Interviewer: The target, from Kalirin, has this sequence: MNVPKRANDAMHLSMLEGVEENLAEYGDVLLQDNFTVWDPKQIIKKGRDRHLFLFDVCLIFSKEVKDSNGKSKYIFKFKLMIAEINVTEHIEGDETKFALWTGRAPISDYRIILKVEKPCFSSKSIQ

The starting binder is a nanobody: EVQLVESGGGLVQPGGSLRLSCAASGSISSDDEMAWYRQAPGKGRELVAGIFDDSYIYYADSVKGRFTISRDNAKNTLYLQMNSLRPEDTAVYYCAFRRGFFDDLGDALYWGQGTLVTVSS

The predicted pose of the binder on its target:
Amino acid sequence: MNVPKRANDAMHLSMLEGVEENLAEYGDVLLQDNFTVWDPKQIIKKGRDRHLFLFDVCLIFSKEVKDSNGKSKYIFKFKLMIAEINVTEHIEGDETKFALWTGRAPISDYRIILKVEKPCFSSKSIQ
Amino acid sequence: EVQLVESGGGLVQPGGSLRLSCAASGSISSDDEMAWYRQAPGKGRELVAGIFDDSYIYYADSVKGRFTISRDNAKNTLYLQMNSLRPEDTAVYYCAFRRGFFDDLGDALYWGQGTLVTVSS
Repeated sequence: MNVPKRANDAMHLSMLEGVEENLAEYGDVLLQDNFTVWDPKQIIKKGRDRHLFLFDVCLIFSKEVKDSNGKSKYIFKFKLMIAEINVTEHIEGDETKFALWTGRAPISDYRIILKVEKPCFSSKSIQ
Repeated sequence: EVQLVESGGGLVQPGGSLRLSCAASGSISSDDEMAWYRQAPGKGRELVAGIFDDSYIYYADSVKGRFTISRDNAKNTLYLQMNSLRPEDTAVYYCAFRRGFFDDLGDALYWGQGTLVTVSS
């Protein structure tokens, strides 16, 4: 049991705002990390920075916002239910990119592209 | 629901300047996308400039260095400063708005009614 991870996850969850449901019903955080995210409806083709929380049943997208003291908050933006999505890894020839999508492939209208930020991503520490 | 009202269009000589404004109803978040499109007579609508947050700005190649997009979130207003105007900039200019989050995939893209810019000697 990694006590620093559980304490860190609990701390970050306490900073997550805007979720209507009781977060305890989602169980423990399996993973959390920073990603660059694109959706198919974007006008401007630049990625958005998001902090993701993965639970057994859902994946929560949030935006990290810092207050005047440098303290982080995570503002809820979007939730995907794990049972409703599919994953395609290593897209566009990039081992750090993957797509989340719903329905039958290849339905691009529901495809969300994620990329793990390289400075925060170590292949040895995440595998 | 967001409503958009453009203003500032008019007739201007080549080399002149105009400043377009787009007032939005309701609150604007830094993640929300706002953009200027234009449509010349008999042509399709094209993206001219876009902005979300202060850090993410896009310009079409045809306007780079001449046009400047900016946004005042406190006033819920988008601006387009157009300098060194050319006859090919003649078009109806439209303000566009899209929420910058995924709370329900397929959020609508909102449009203003447009403001006419004519560049002519």

Where do they meet?

Designer: Binder D31 in CDR1 pairs with the target's R50, K63 and K77. Binder E33 and CDR2 lie against the target loop around I43 and I44, while CDR3 reaches target D39, K41 and F78. Numbering is sequential along each chain. All structures and outcomes here are computed, not measured.

Interviewer: Each candidate is compared with the best so far, the parent sequence, which only an improvement replaces. Does G50I+F101V bind more tightly or more loosely?

Designer: More loosely, the prediction says. Binder G50 in CDR2 only grazes target I44, and F101 in CDR3 has no lasting contact. The candidate has no reliable pose, so the cause is unclear.

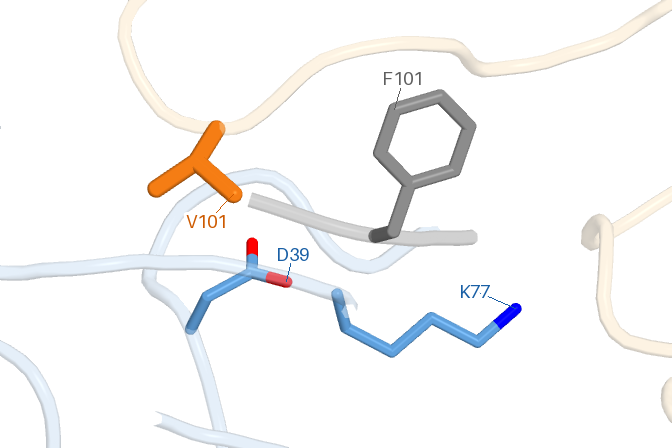
F101V is overlaid on the earlier pose near target D39 and K77, with the old side chain gray, the new orange and the target blue. Here and below, any dashes link polar atoms that lie close in one sampled model; some don't hold up in repeat predictions, and the text doesn't count them.

Interviewer: Is binding diminished with F52D+D103S?

Designer: No, predicted binding is greatly enhanced, and this becomes the parent sequence. Aspartate at 52 keeps phenylalanine's contacts with target I44 and R48 and adds a salt bridge to R48. The pose shifts: binder D31 releases R50, while D53 pairs with R48 and D54 with R50. CDR3's position 103 loses only faint contacts. Matching acids to this basic patch probably explains the gain, though neither change is isolated.

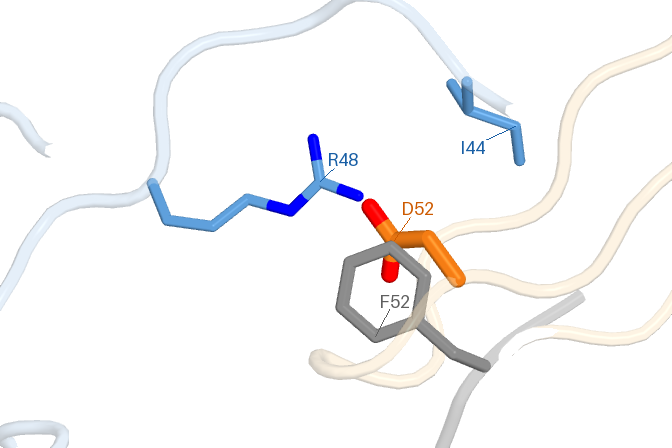
F52D is shown in the new pose beside target I44 and R48.

Interviewer: How does G50S+F102I+D107G fare?

Designer: Worse, as modelled. Binder S50 meets target I44, and G107 brushes K41. In CDR3, F102 covers target F78, L80, T102 and I112, but isoleucine keeps only F78 and L80, suggesting this greasy surface suits a broad ring.

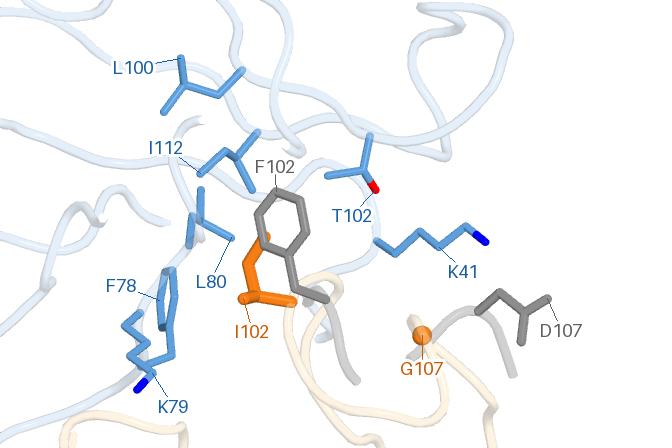
F102I+D107G appears with target residues including K41, F78, L80 and I112.

Interviewer: Before I order F101V+D107L, does it hurt?

Designer: No, it is predicted to be essentially neutral. Binder position 101 trades target D39 and I112 for F78, and L107 finds target Y110 where aspartate had no partner.

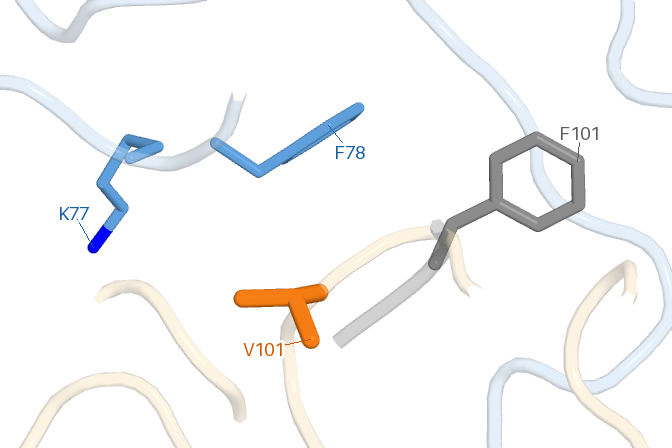
F101V is shown near target K77 and F78.

Interviewer: Is A35E+D52T tighter or looser?

Designer: Looser, by prediction. Binder T52 cannot form the salt bridge to target R48, and in CDR1, E35 hardly reaches target I43, which alanine rests against. The pose shifts. Both the lost charge pair and an acid beside a hydrophobic residue could contribute.

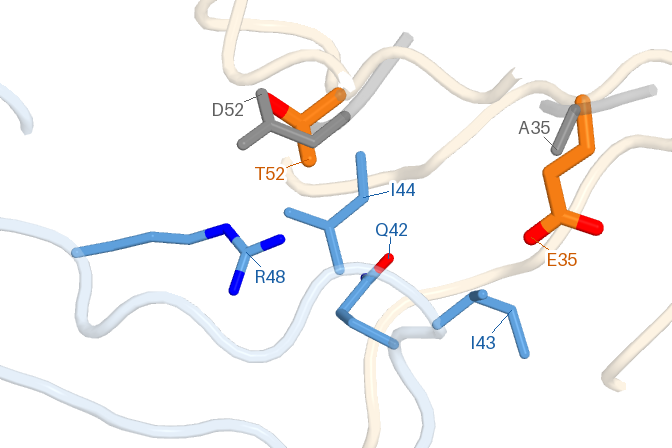
D52T+A35E appears with target Q42, I43, I44 and R48.

Interviewer: Does R98Q+G106I diminish binding?

Designer: No, predicted binding is undiminished. In CDR3, glutamine gives up arginine's salt bridge to target D39 and its hydrogen bond to K41's backbone. New links may compensate: binder I106's backbone bonds to K41, and D52 pairs with target K46.

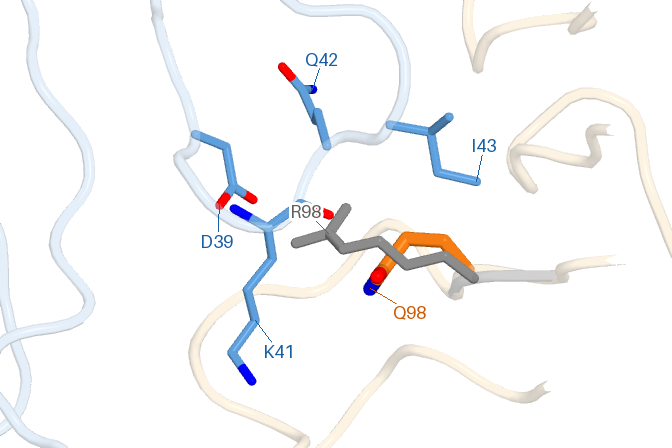
R98Q is shown with target D39, K41, Q42 and I43.

Interviewer: How does D53W+Y58I compare?

Designer: It is predicted to fare far worse. Binder D53 pairs with target R48 and R50 and makes a backbone hydrogen bond to K77; tryptophan keeps none of this. Position 58, also in CDR2, still touches target I44, so the missing acid is the likelier cause.

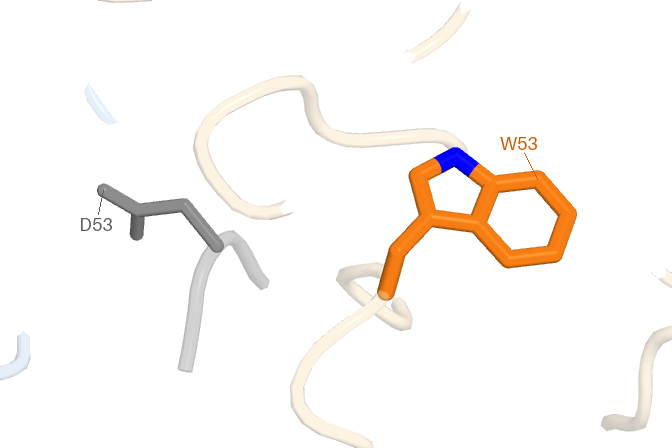
D53W is shown with no target residue close enough to draw.

Interviewer: Would F101I+D107N hurt?

Designer: No, the computed effect is about neutral. Binder I101 loses target D39 and I112, N107 skims K41, and binder F102 picks up target Y110. The ring at 101 seems dispensable.

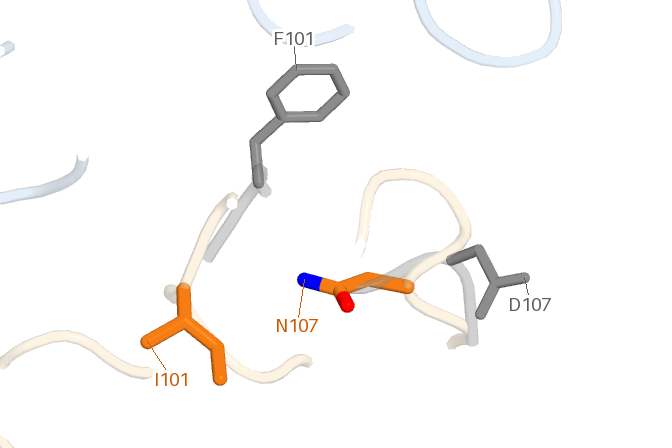
F101I+D107N is shown without any target residue in drawing range.

Interviewer: Does D52E+G106Y tighten or loosen binding?

Designer: Neither; it is expected to bind about as well. The longer acid at 52 reaches target R48, R50 and K77 in a shifted pose, but binder D53 loses both arginines. Binder Y106 adds hydrogen bonds to target D39 and K41's backbone. Gains and losses appear to cancel.

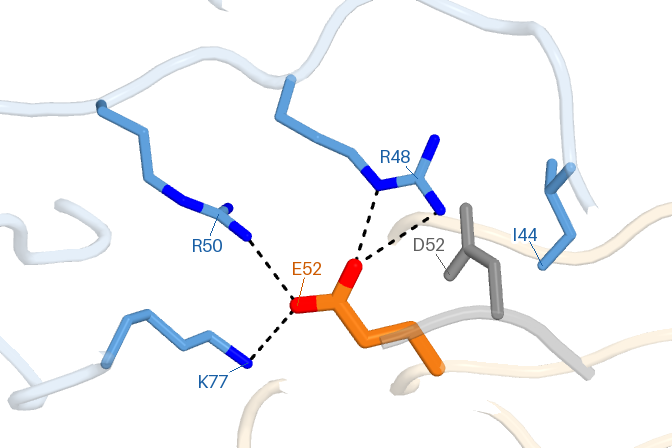
D52E appears with target I44, R48, R50 and K77.

Interviewer: Is binding diminished with D52I+F101L+L109Y?

Designer: Yes, sharply, in the prediction. Binder I52 still touches target I44 and R48 but forms no salt bridge, and D53 and D54 lose their respective pairings with R48 and R50. In CDR3, L101 adds target F78 and Y109 bonds to K41's backbone, apparently too little to offset the disrupted acid cluster.

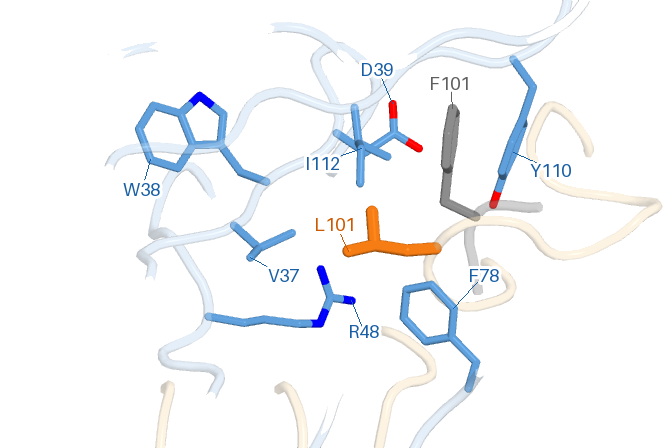
F101L is shown among target residues including D39, F78 and I112.

Interviewer: How does D52I+F102L fare?

Designer: Far worse, computationally. Binder position 52 again loses its charge, the pose moves, and D53 parts from target R48, R50 and K77. Binder L102 keeps target F78 and touches K77 but loses L80, T102 and I112. Either change could be costly.

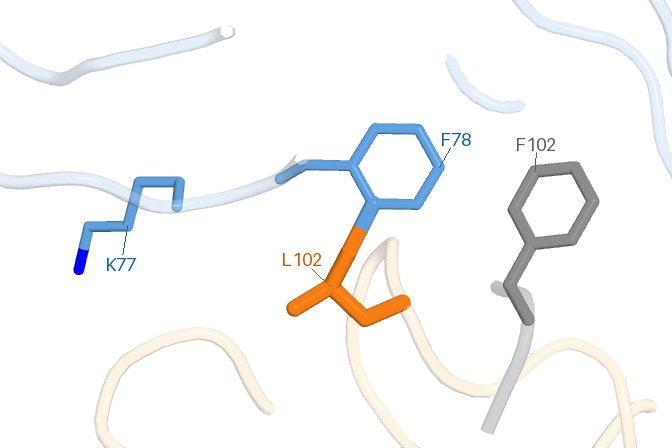
F102L is shown beside target K77 and F78.

Interviewer: Does D104W+D107N+L109I hurt?

Designer: No, it is predicted to help, and becomes the parent sequence. In CDR3, D104 has no stable partner, whereas tryptophan lies against target L80, L100, W101 and T102 and hydrogen-bonds to E84. Binder N107 grazes target K41, I109 retains I43, and in the shifted pose G106's backbone bonds to K41. The tryptophan is the likeliest contributor, offering a large nonpolar face and a hydrogen-bond donor, but it is not tested alone.

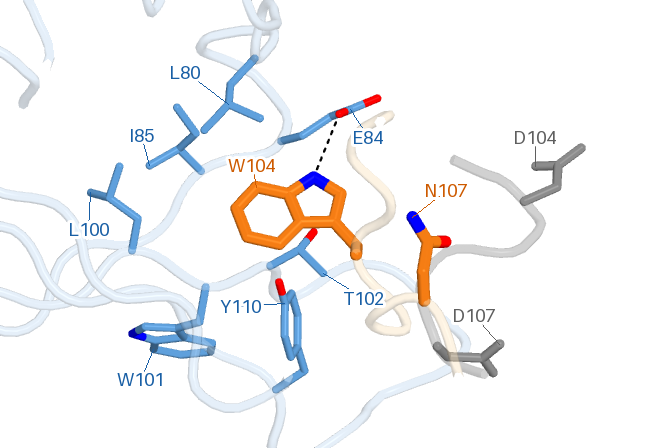
D104W+D107N appears with target residues including L80, E84, L100 and W101.

Interviewer: Is D52Y+F97Y tighter or looser?

Designer: Much looser, as predicted structures have it. Binder Y52 bonds to the backbone of target G47 and R48 but forfeits aspartate's salt bridges to K46 and R48. The pose shifts, and binder D53 loses both arginines. CDR3's position 97 loses only a faint touch on target I43. Neutral hydrogen bonds seem a poor substitute for charge here.

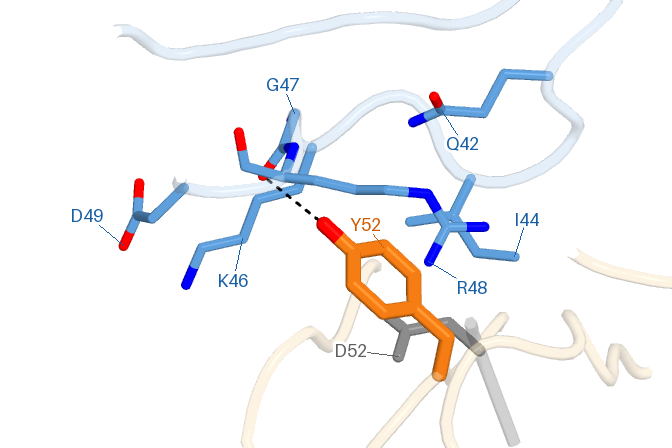
D52Y is shown among target residues including I44, K46, G47 and R48.

Interviewer: Does I57L+Y58A+W104P diminish binding?

Designer: Yes, predicted binding falls. Binder position 57 in CDR2 stays off the target, and A58 still meets I44. Proline at 104 loses tryptophan's hydrophobic contacts and its bond to target E84, while binder L105 and G106 lose their backbone bonds to K41. That supports a role for W104, without proving it.

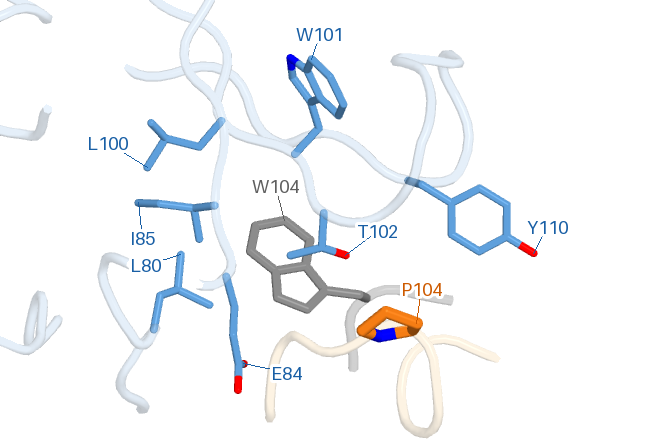
W104P appears with target residues including L80, E84, L100 and W101.

Interviewer: How does Y58D+F102I+G106D compare?

Designer: It fares far worse in the prediction. Binder D58 scarcely reaches target I44, and D106 loses the backbone bond to K41. Binder I102 only brushes F78, where phenylalanine also covers target L80, Y110 and I112. The pose shifts and W104 releases target E84. With so much lost, no single change can be blamed.

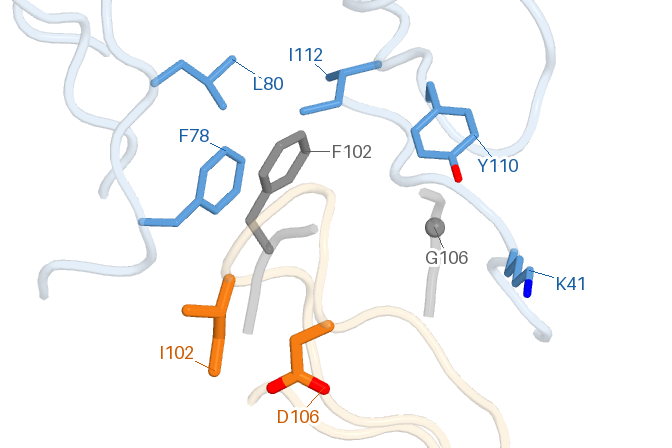
F102I+G106D is shown with target K41, F78, L80, Y110 and I112.

Interviewer: Would ordering D53E+D54E cost any binding?

Designer: No, it is predicted to be essentially neutral. Binder E53 keeps the salt bridges to target R48 and R50, and E54 keeps R50 and K77 while adding one to K63, though binder D31 loses K77. Charge seems to matter more than length here.

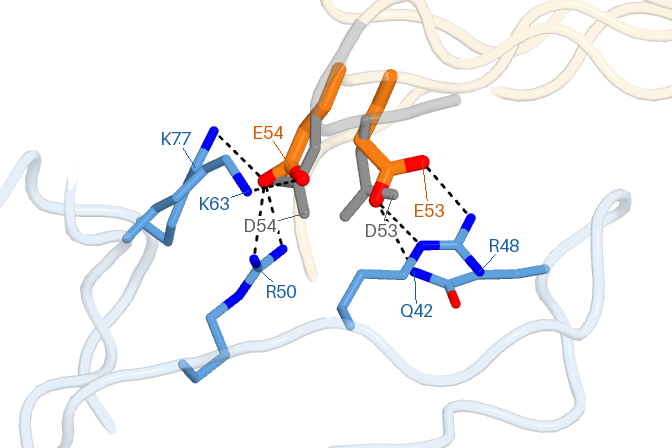
D53E+D54E appears with target Q42, R48, R50, K63 and K77.

Interviewer: Which design is best overall?

Designer: The one carrying F52D+D103S+D104W+D107N+L109I. It is predicted to bind far better than the start, with a confidently modelled interface: EVQLVESGGGLVQPGGSLRLSCAASGSISSDDEMAWYRQAPGKGRELVAGIDDDSYIYYADSVKGRFTISRDNAKNTLYLQMNSLRPEDTAVYYCAFRRGFFSWLGNAIYWGQGTLVTVSS

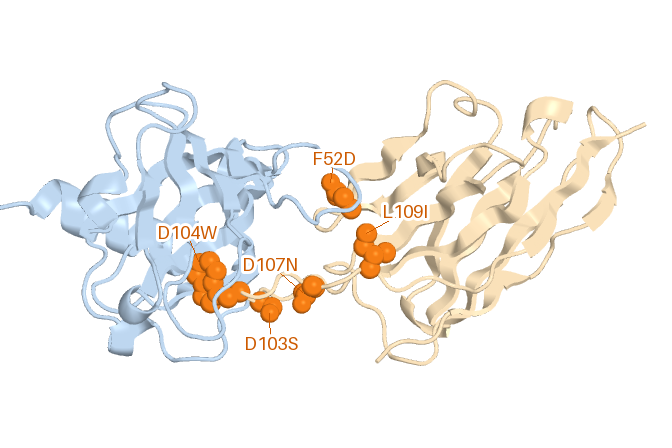
The final complex shows the target in pale blue, the binder in pale orange and the changed side chains as orange spheres.

Interviewer: What does this target want from a binder?

Designer: The predictions favor acids at binder positions 52, 53 and 54, facing target K46, R48, R50, K63 and K77, with glutamate tolerated in the combinations tried. They also favor phenylalanine at 102, over target F78, L80, Y110 and I112, and tryptophan at 104, beside L100, W101 and E84. Between these patches, binder E33, R98 and the backbone at 105 and 106 hold the target loop from D39 to I44, although the arginine appears replaceable. Positions 101 and 107 look permissive.

They argue against removing the charge at 52 or 53, shrinking the rings at 102 or 104, and, less firmly, putting acids at 35 or 58 beside the target's isoleucines. Since every candidate combines changes, each of these preferences is an inference.